MoaD is a small bacterial sulfur carrier protein used in molybdenum cofactor biosynthesis. The site in question is a partly hydrophobic patch formed by a short stretch of strand and the loops around it.

Target sequence: MVVSISFNGLQRKVTSRDQIQVSVSQRTRVTDVLKYIRECYPDIPINKEAVIVMINSELSNLEQVLKENDQICFMPHIGGG

Starting minibinder, 72 residues: MSASELKEEVVRQLREIIRLLQEGGLDEELARVFERGEDKIAEEDSEASLRYYRRVFRVMLEYLREEARRQQ

Predicted structure:
């Protein structure tokens, strides 16, 4: 199944993209996608201990199991006023 | 701490985040996202998910309280 990750702020600067699509298996969780993103973009400014996760513009969490066509957003680092 | 007590703490954190976002005029659109999230958290049974919310909400509250203080 395919999910998308939207990048904004400093994330977009690191990735040079507004979004990417990732092919994942059933039972994949947000935390698994975050691990993959950090492996692909080691300099991405996402602190897994403090990142607020949104899926389809709604509050979510790292343990959420993903669905086909979910759109994931990791909020920019807090304090970036 | 029991799962019920953890959820109560997370709900209190969420409501304070909403208040600071709205009262400070910092981000009303984001406040609406958190408002819609209240029902999701109230129905949350996973301790791991609740600990995630508590962790990230603590960090966000520290930031928002500092911003509110600077506006005084």
């Amino acid at each position: 199944m395919v999910v998308s990750i939207s990048f904004n702020g400093l994330q977009r600067k690191v990735t040079s993209r507004d979004q990417i699509q990732v092919s994942v298996s059933q039972r994949t969780r947000v935390t698994d996608v975050l691990k993959y993103i950090r492996e692909c973009y080691p300099d991405i400014p996402i602190n897994k201990e403090a990142v607020i996760v949104m899926i389809n513009s709604e509050l979510s969490n790292l343990e959420q199991v993903l669905k086909e066509n979910d759109q994931i957003c990791f909020m920019p680092h807090i304090g970036g006023g | 701490m029991s799962a019920s007590e953890l959820k109560e703490e997370v709900v209190r954190q969420l409501r304070e985040i909403i208040r600071l976002l709205q009262e400070g005029g910092l981000d009303e659109e984001l406040a609406r996202v958190f408002e819609r999230g209240e029902d999701k958290i109230a129905e949350e049974d996973s301790e791991a998910s609740l600990r995630y919310y508590r962790r990230v909400f603590r960090v966000m509250l520290e930031y928002l309280r500092e911003e509110a203080r600077r506006q005084q």

The binder meets this patch with its second and third helices. Each candidate below is built on the current lead, the best design so far, and compared with it. All the complexes are computer models, so contacts and binding outcomes alike are predicted, not measured.

## Candidate 1: Phe34Met

When Phe34Met is introduced, the predicted complex is weaker. Phe34, in helix 2, rests against target Ile52 and Leu59, while methionine reaches only Ile52. The broad ring probably spans these two hydrophobic side chains better.

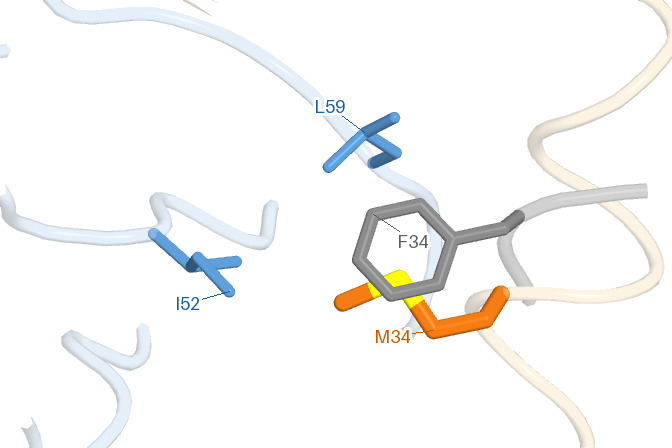
Phe34Met, with the old side chain in gray, the new one in orange, and target Ile52 and Leu59 in blue. Each close-up shows one of several predicted models, with close polar atoms joined by dashes; only those that persist from model to model count as bonds in the text.

## Candidate 2: Glu44Ala/Tyr53Asn

The binding prediction for Glu44Ala/Tyr53Asn is a large loss. Tyr53, in helix 3, covers target Leu59, Ser60 and Asn61 and hydrogen bonds to the last, which the binder's loop residue Glu44 only grazes. The variant cannot be placed reliably. Losing the tyrosine is the likelier cause, though the pair does not isolate it.

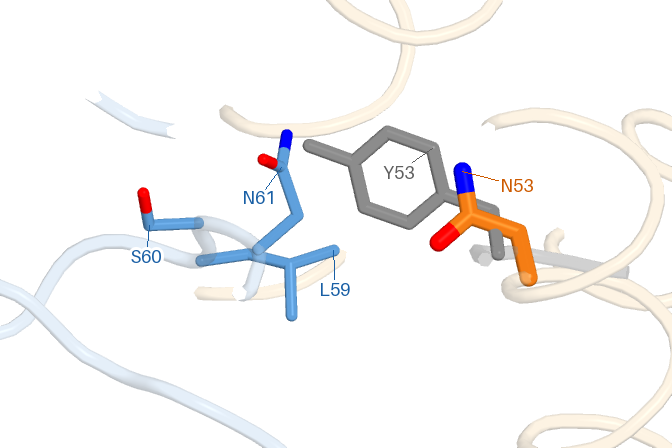
Tyr53Asn beside target Leu59, Ser60 and Asn61.

## Candidate 3: Lys40Arg/Arg55Trp

With Lys40Arg/Arg55Trp, predicted affinity is diminished versus the current lead. In helix 2, Arg40 trades lysine's hydrogen bond to target Gln64 for one to the backbone of target Leu59. In helix 3, Trp55 keeps the backbone bond to target Glu49 but gives up arginine's packing and salt bridge there. Either mutation could be responsible.

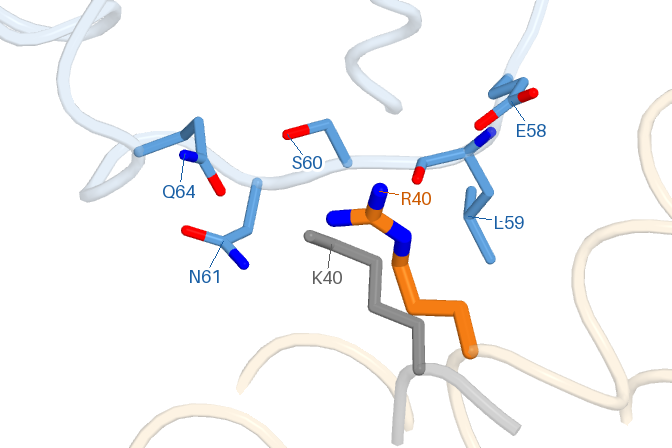
Lys40Arg near target Leu59, Ser60 and Gln64.

## Candidate 4: Ala48Arg/Ser49Ile

As a result of Ala48Arg/Ser49Ile, the binder gains predicted affinity. Ala48 already touches target Glu63, and arginine adds a salt bridge to that acid. Next along helix 3, Ile49 gives up serine's hydrogen bond to target Asn61 and only brushes the surface. The charge pair is a plausible but untested explanation. Both mutations carry forward.

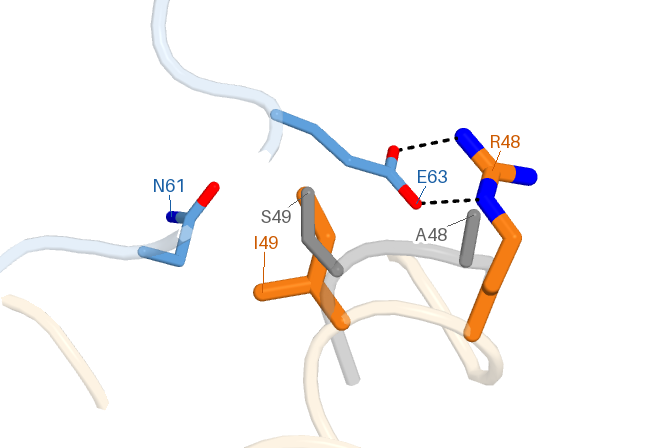
Ala48Arg/Ser49Ile with target Asn61 and Glu63.

## Candidate 5: Lys40Leu/Tyr52Trp

The binder is modified through Lys40Leu/Tyr52Trp, and its predicted affinity falls sharply. Position 40 makes little contact before or after. Tyr52, in helix 3, hydrogen bonds to the backbone of target Val51 and Val53, whereas tryptophan merely lies against them. Covering backbone groups without pairing them may account for much of the cost.

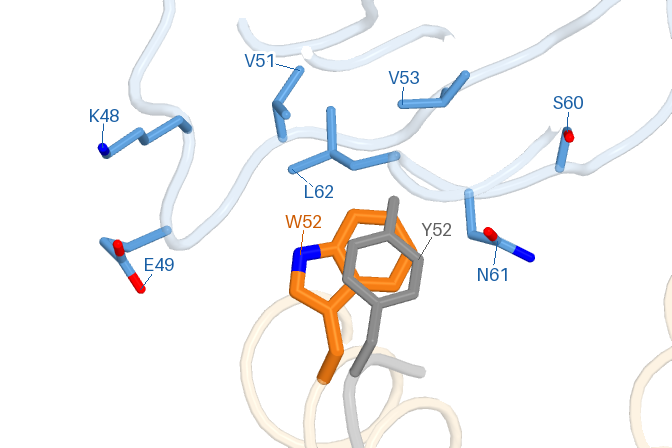
Tyr52Trp among target Val51, Val53, Asn61 and Leu62.

## Candidate 6: Val33Tyr/Gly37Lys

Modelling suggests that Val33Tyr/Gly37Lys severely hinders recognition of the target. In helix 2, Val33 sits against target Met54 and Glu58, and Gly37 skims target Leu59. Both replacements are much larger and may crowd the interface, but there is no dependable structure in which to check.

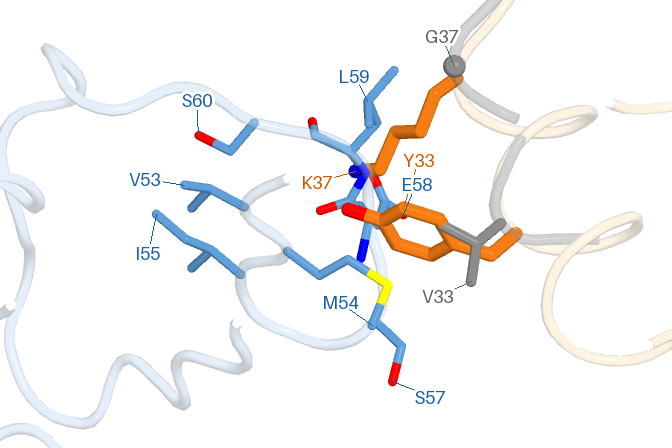
Val33Tyr/Gly37Lys laid onto the earlier design's pose, near target Met54, Glu58 and Leu59.

## Candidate 7: Val56Ala

When Val56Ala is introduced, the modelled complex is tighter. Valine at this helix 3 position touches target Ala50, Val51 and Ile52, while alanine keeps only Ala50, and binder Arg55 loses its salt bridge. However, binder Val33, Phe34 and Arg36 pick up contacts with target Ser57, Met54 and Glu58, respectively. A smaller side chain may let helix 2 settle more comfortably. Ala56 joins the current lead.

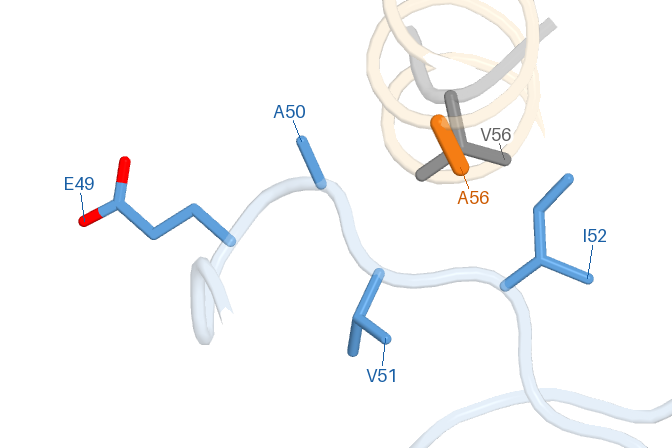
Val56Ala facing target Ala50, Val51 and Ile52.

## Candidate 8: Tyr53Phe

For Tyr53Phe, the prediction is a large loss of binding. In the current lead, Tyr53 lies on target Leu59 and Asn61 and hydrogen bonds to the latter. Phenylalanine lacks only the hydroxyl, yet no convincing binding mode emerges, suggesting that this group helps position the binder.

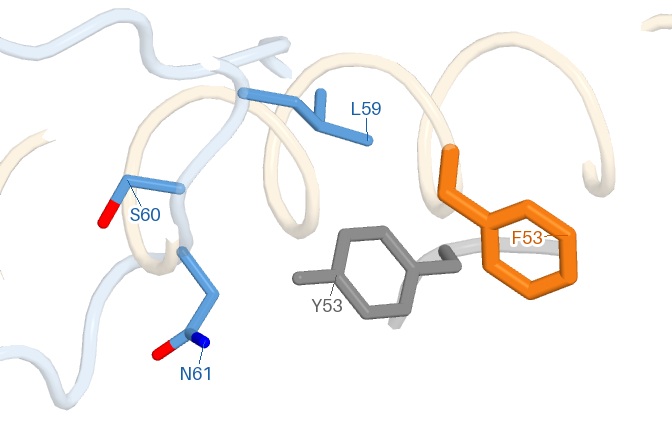
Tyr53Phe overlaid on the earlier pose, with target Leu59, Ser60 and Asn61.

## Candidate 9: Ile41Arg/Ile49Met

Ile41Arg/Ile49Met leaves predicted affinity far below that of the current lead. Ile41, in helix 2, contacts target Leu59, while Ile49 only grazes target Asn61 and Glu63. A charge beside that leucine could be unfavorable, but the variant's placement is uncertain and neither mutation is tested alone.

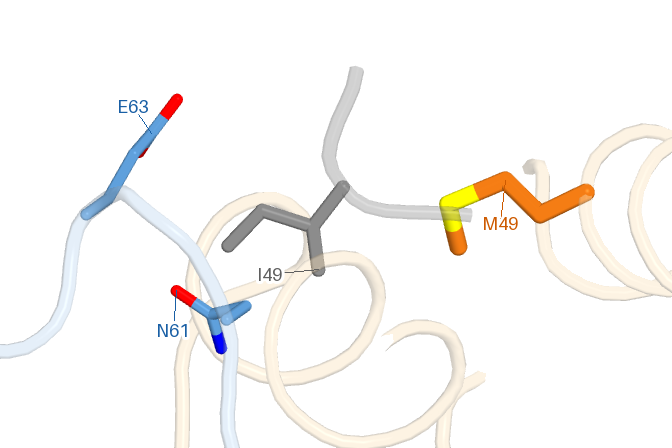
Ile49Met overlaid on the earlier pose, beside target Asn61 and Glu63.

## Candidate 10: Met60Asn

As a result of Met60Asn, predicted affinity is lost. Met60, in helix 3, contacts target Ile52 and Pro76. Asparagine keeps the Ile52 contact, touches target Ile78 and hydrogen bonds to its backbone. The new bond apparently does not repay putting a polar amide between two hydrophobic residues.

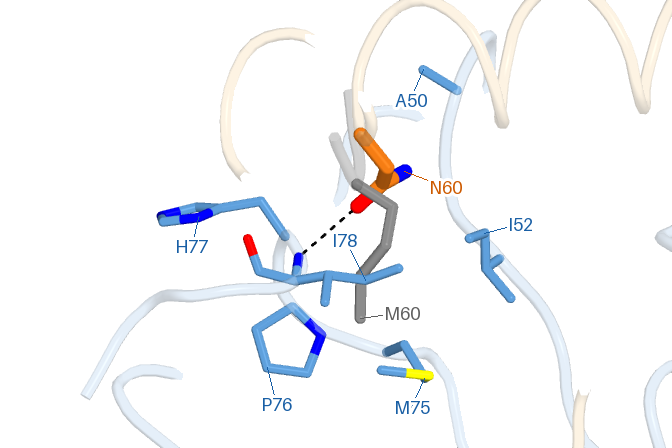
Met60Asn near target Ile52, Pro76 and Ile78.

## Candidate 11: Ala56Phe

The binder takes on Ala56Phe, and its computed affinity falls steeply. The ring reaches beyond target Ala50 to Val51 and Ile52, but binder Phe34 leaves target Met54 and binder Arg36 loses its salt bridge to target Glu58. Bulk here seems to disturb the seating of helix 2.

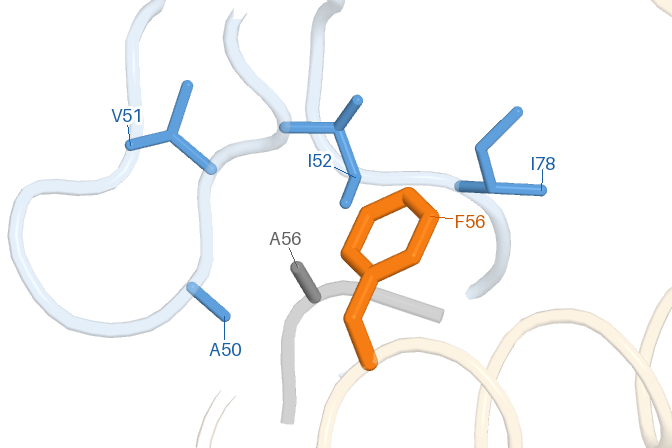
Ala56Phe with target Ala50, Val51, Ile52 and Ile78.

## Candidate 12: Tyr52Asn

The model suggests that Tyr52Asn hinders recognition. Tyrosine bonds to the backbone of target Val51 and Val53 and leans on target Asn61 and Leu62. Asparagine makes no lasting contact, presumably because it is too short to reach those partners.

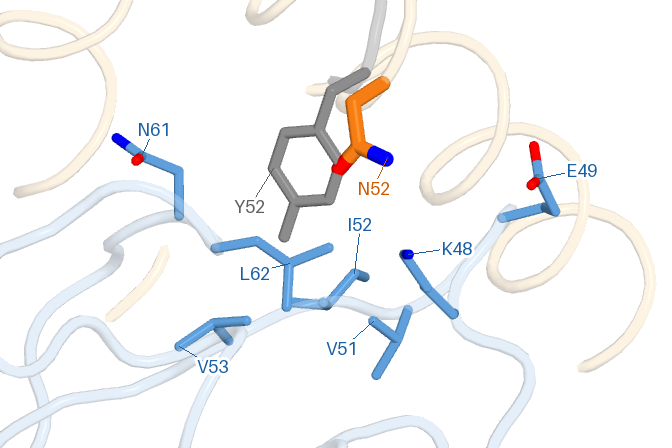
Tyr52Asn opposite target Val51, Val53, Asn61 and Leu62.

## Candidate 13: Tyr53Met

When Tyr53Met is introduced, the complex is predicted to be far weaker. Methionine offers neither the ring that covers target Leu59 nor the hydroxyl that can bond to target Asn61. No trustworthy arrangement is found, and hydrophobicity alone again looks insufficient here.

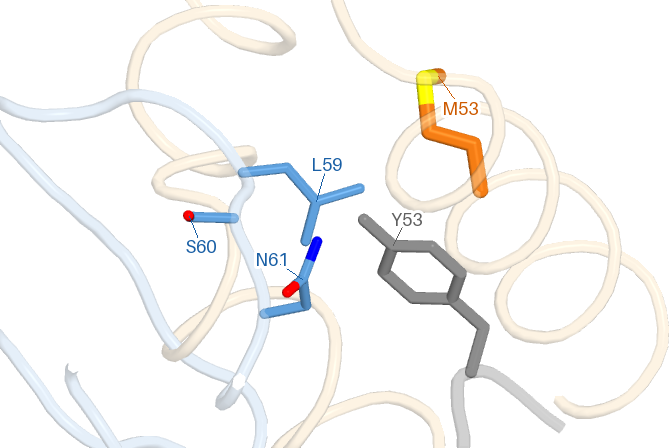
Tyr53Met placed on the earlier pose, with target Leu59, Ser60 and Asn61.

## Candidate 14: Tyr63Glu

The binding prediction for Tyr63Glu is a gain. Tyrosine, late in helix 3, simply rests on target His77. Glutamate touches both His77 and neighboring Ile78, hydrogen bonding to the histidine and to the isoleucine's backbone. A carboxylate likely suits the donors on this loop. Glu63 carries forward.

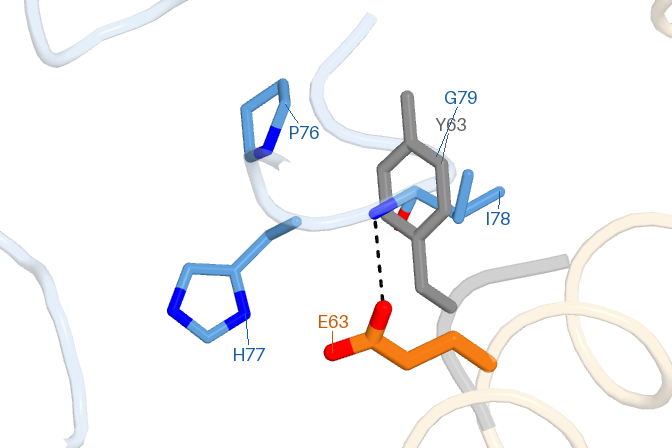
Tyr63Glu alongside target Pro76, His77, Ile78 and Gly79.

## Candidate 15: Ala56Ile

With Ala56Ile, expected affinity is greatly diminished versus the current lead. Like alanine, isoleucine contacts only target Ala50, but binder Tyr52 loses its backbone bond to target Val53 and binder Phe57 leaves target Ile52. The branched side chain may prop helix 3 away, even though binder Arg55 regains its salt bridge.

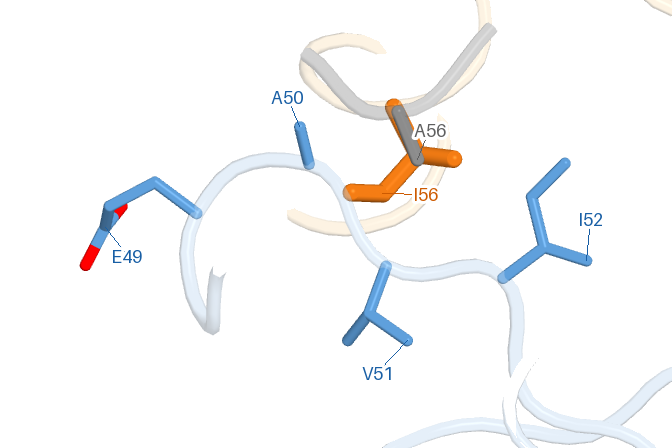
Ala56Ile against target Glu49, Ala50, Val51 and Ile52.

## Candidate 16: Ala56Gly/Arg70Ser

As a result of Ala56Gly/Arg70Ser, much predicted affinity is lost. Glycine hardly reaches target Ala50, and binder Tyr53 loses its bond to target Asn61. Near the end of helix 3, Ser70 drops arginine's faint contact with target Gly79. Glycine's missing methyl and poor helix propensity make it the likelier cause, though Ser70 may contribute.

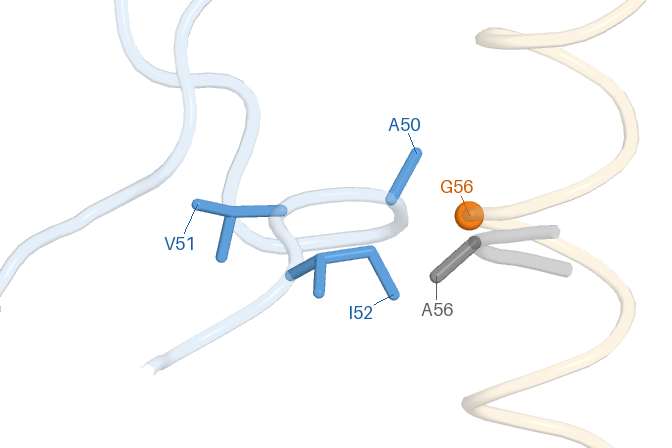
Ala56Gly near target Ala50, Val51 and Ile52.

## Candidate 17: Tyr52Trp

The binder is modified through Tyr52Trp alone, and its predicted affinity drops sharply. Tryptophan loses the backbone bonds to target Val51 and Val53, keeping only the contact with target Leu62, and binder Tyr53 lets go of target Asn61. This supports the idea that tryptophan also hurts candidate 5.

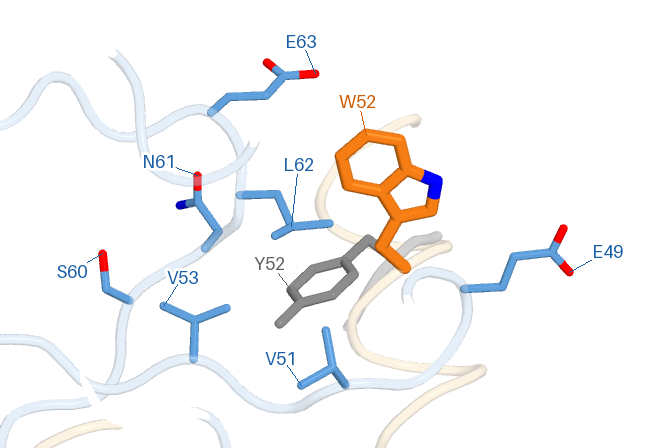
Tyr52Trp with target Val51, Val53, Asn61 and Leu62.

## What the target wants

The best design is candidate 14, which carries Ala48Arg/Ser49Ile/Val56Ala/Tyr63Glu. It has a confidently modelled interface and is predicted to bind far better than the start.

Final sequence: MSASELKEEVVRQLREIIRLLQEGGLDEELARVFERGEDKIAEEDSERILRYYRRAFRVMLEELREEARRQQ

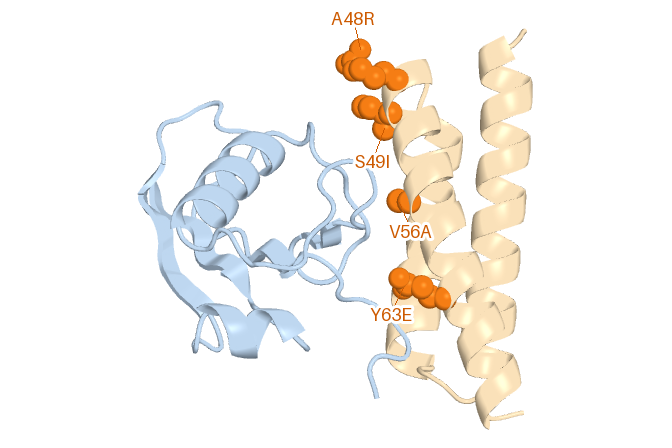
The final complex, with the target in pale blue, the binder in pale orange and the side chains that differ from the start as orange spheres.

The predictions favor tyrosines at binder positions 52 and 53, the first bonding to the backbone of target Val51 and Val53, the second to target Asn61. Position 56 does best with alanine. Hydrophobic Phe34 and Met60 suit the patch around target Ile52. Toward the edges, the models favor Glu63 on the binder against target His77 and Ile78, and Arg48 against the target's own Glu63, although that arginine is tested only alongside Ile49.

The predictions argue against replacing either tyrosine, even with another aromatic, against enlarging position 56, and against a polar amide at 60. Glycine at 56, bulk at 33 and 37, and arginine at 41 also look risky, though that evidence comes from paired mutations.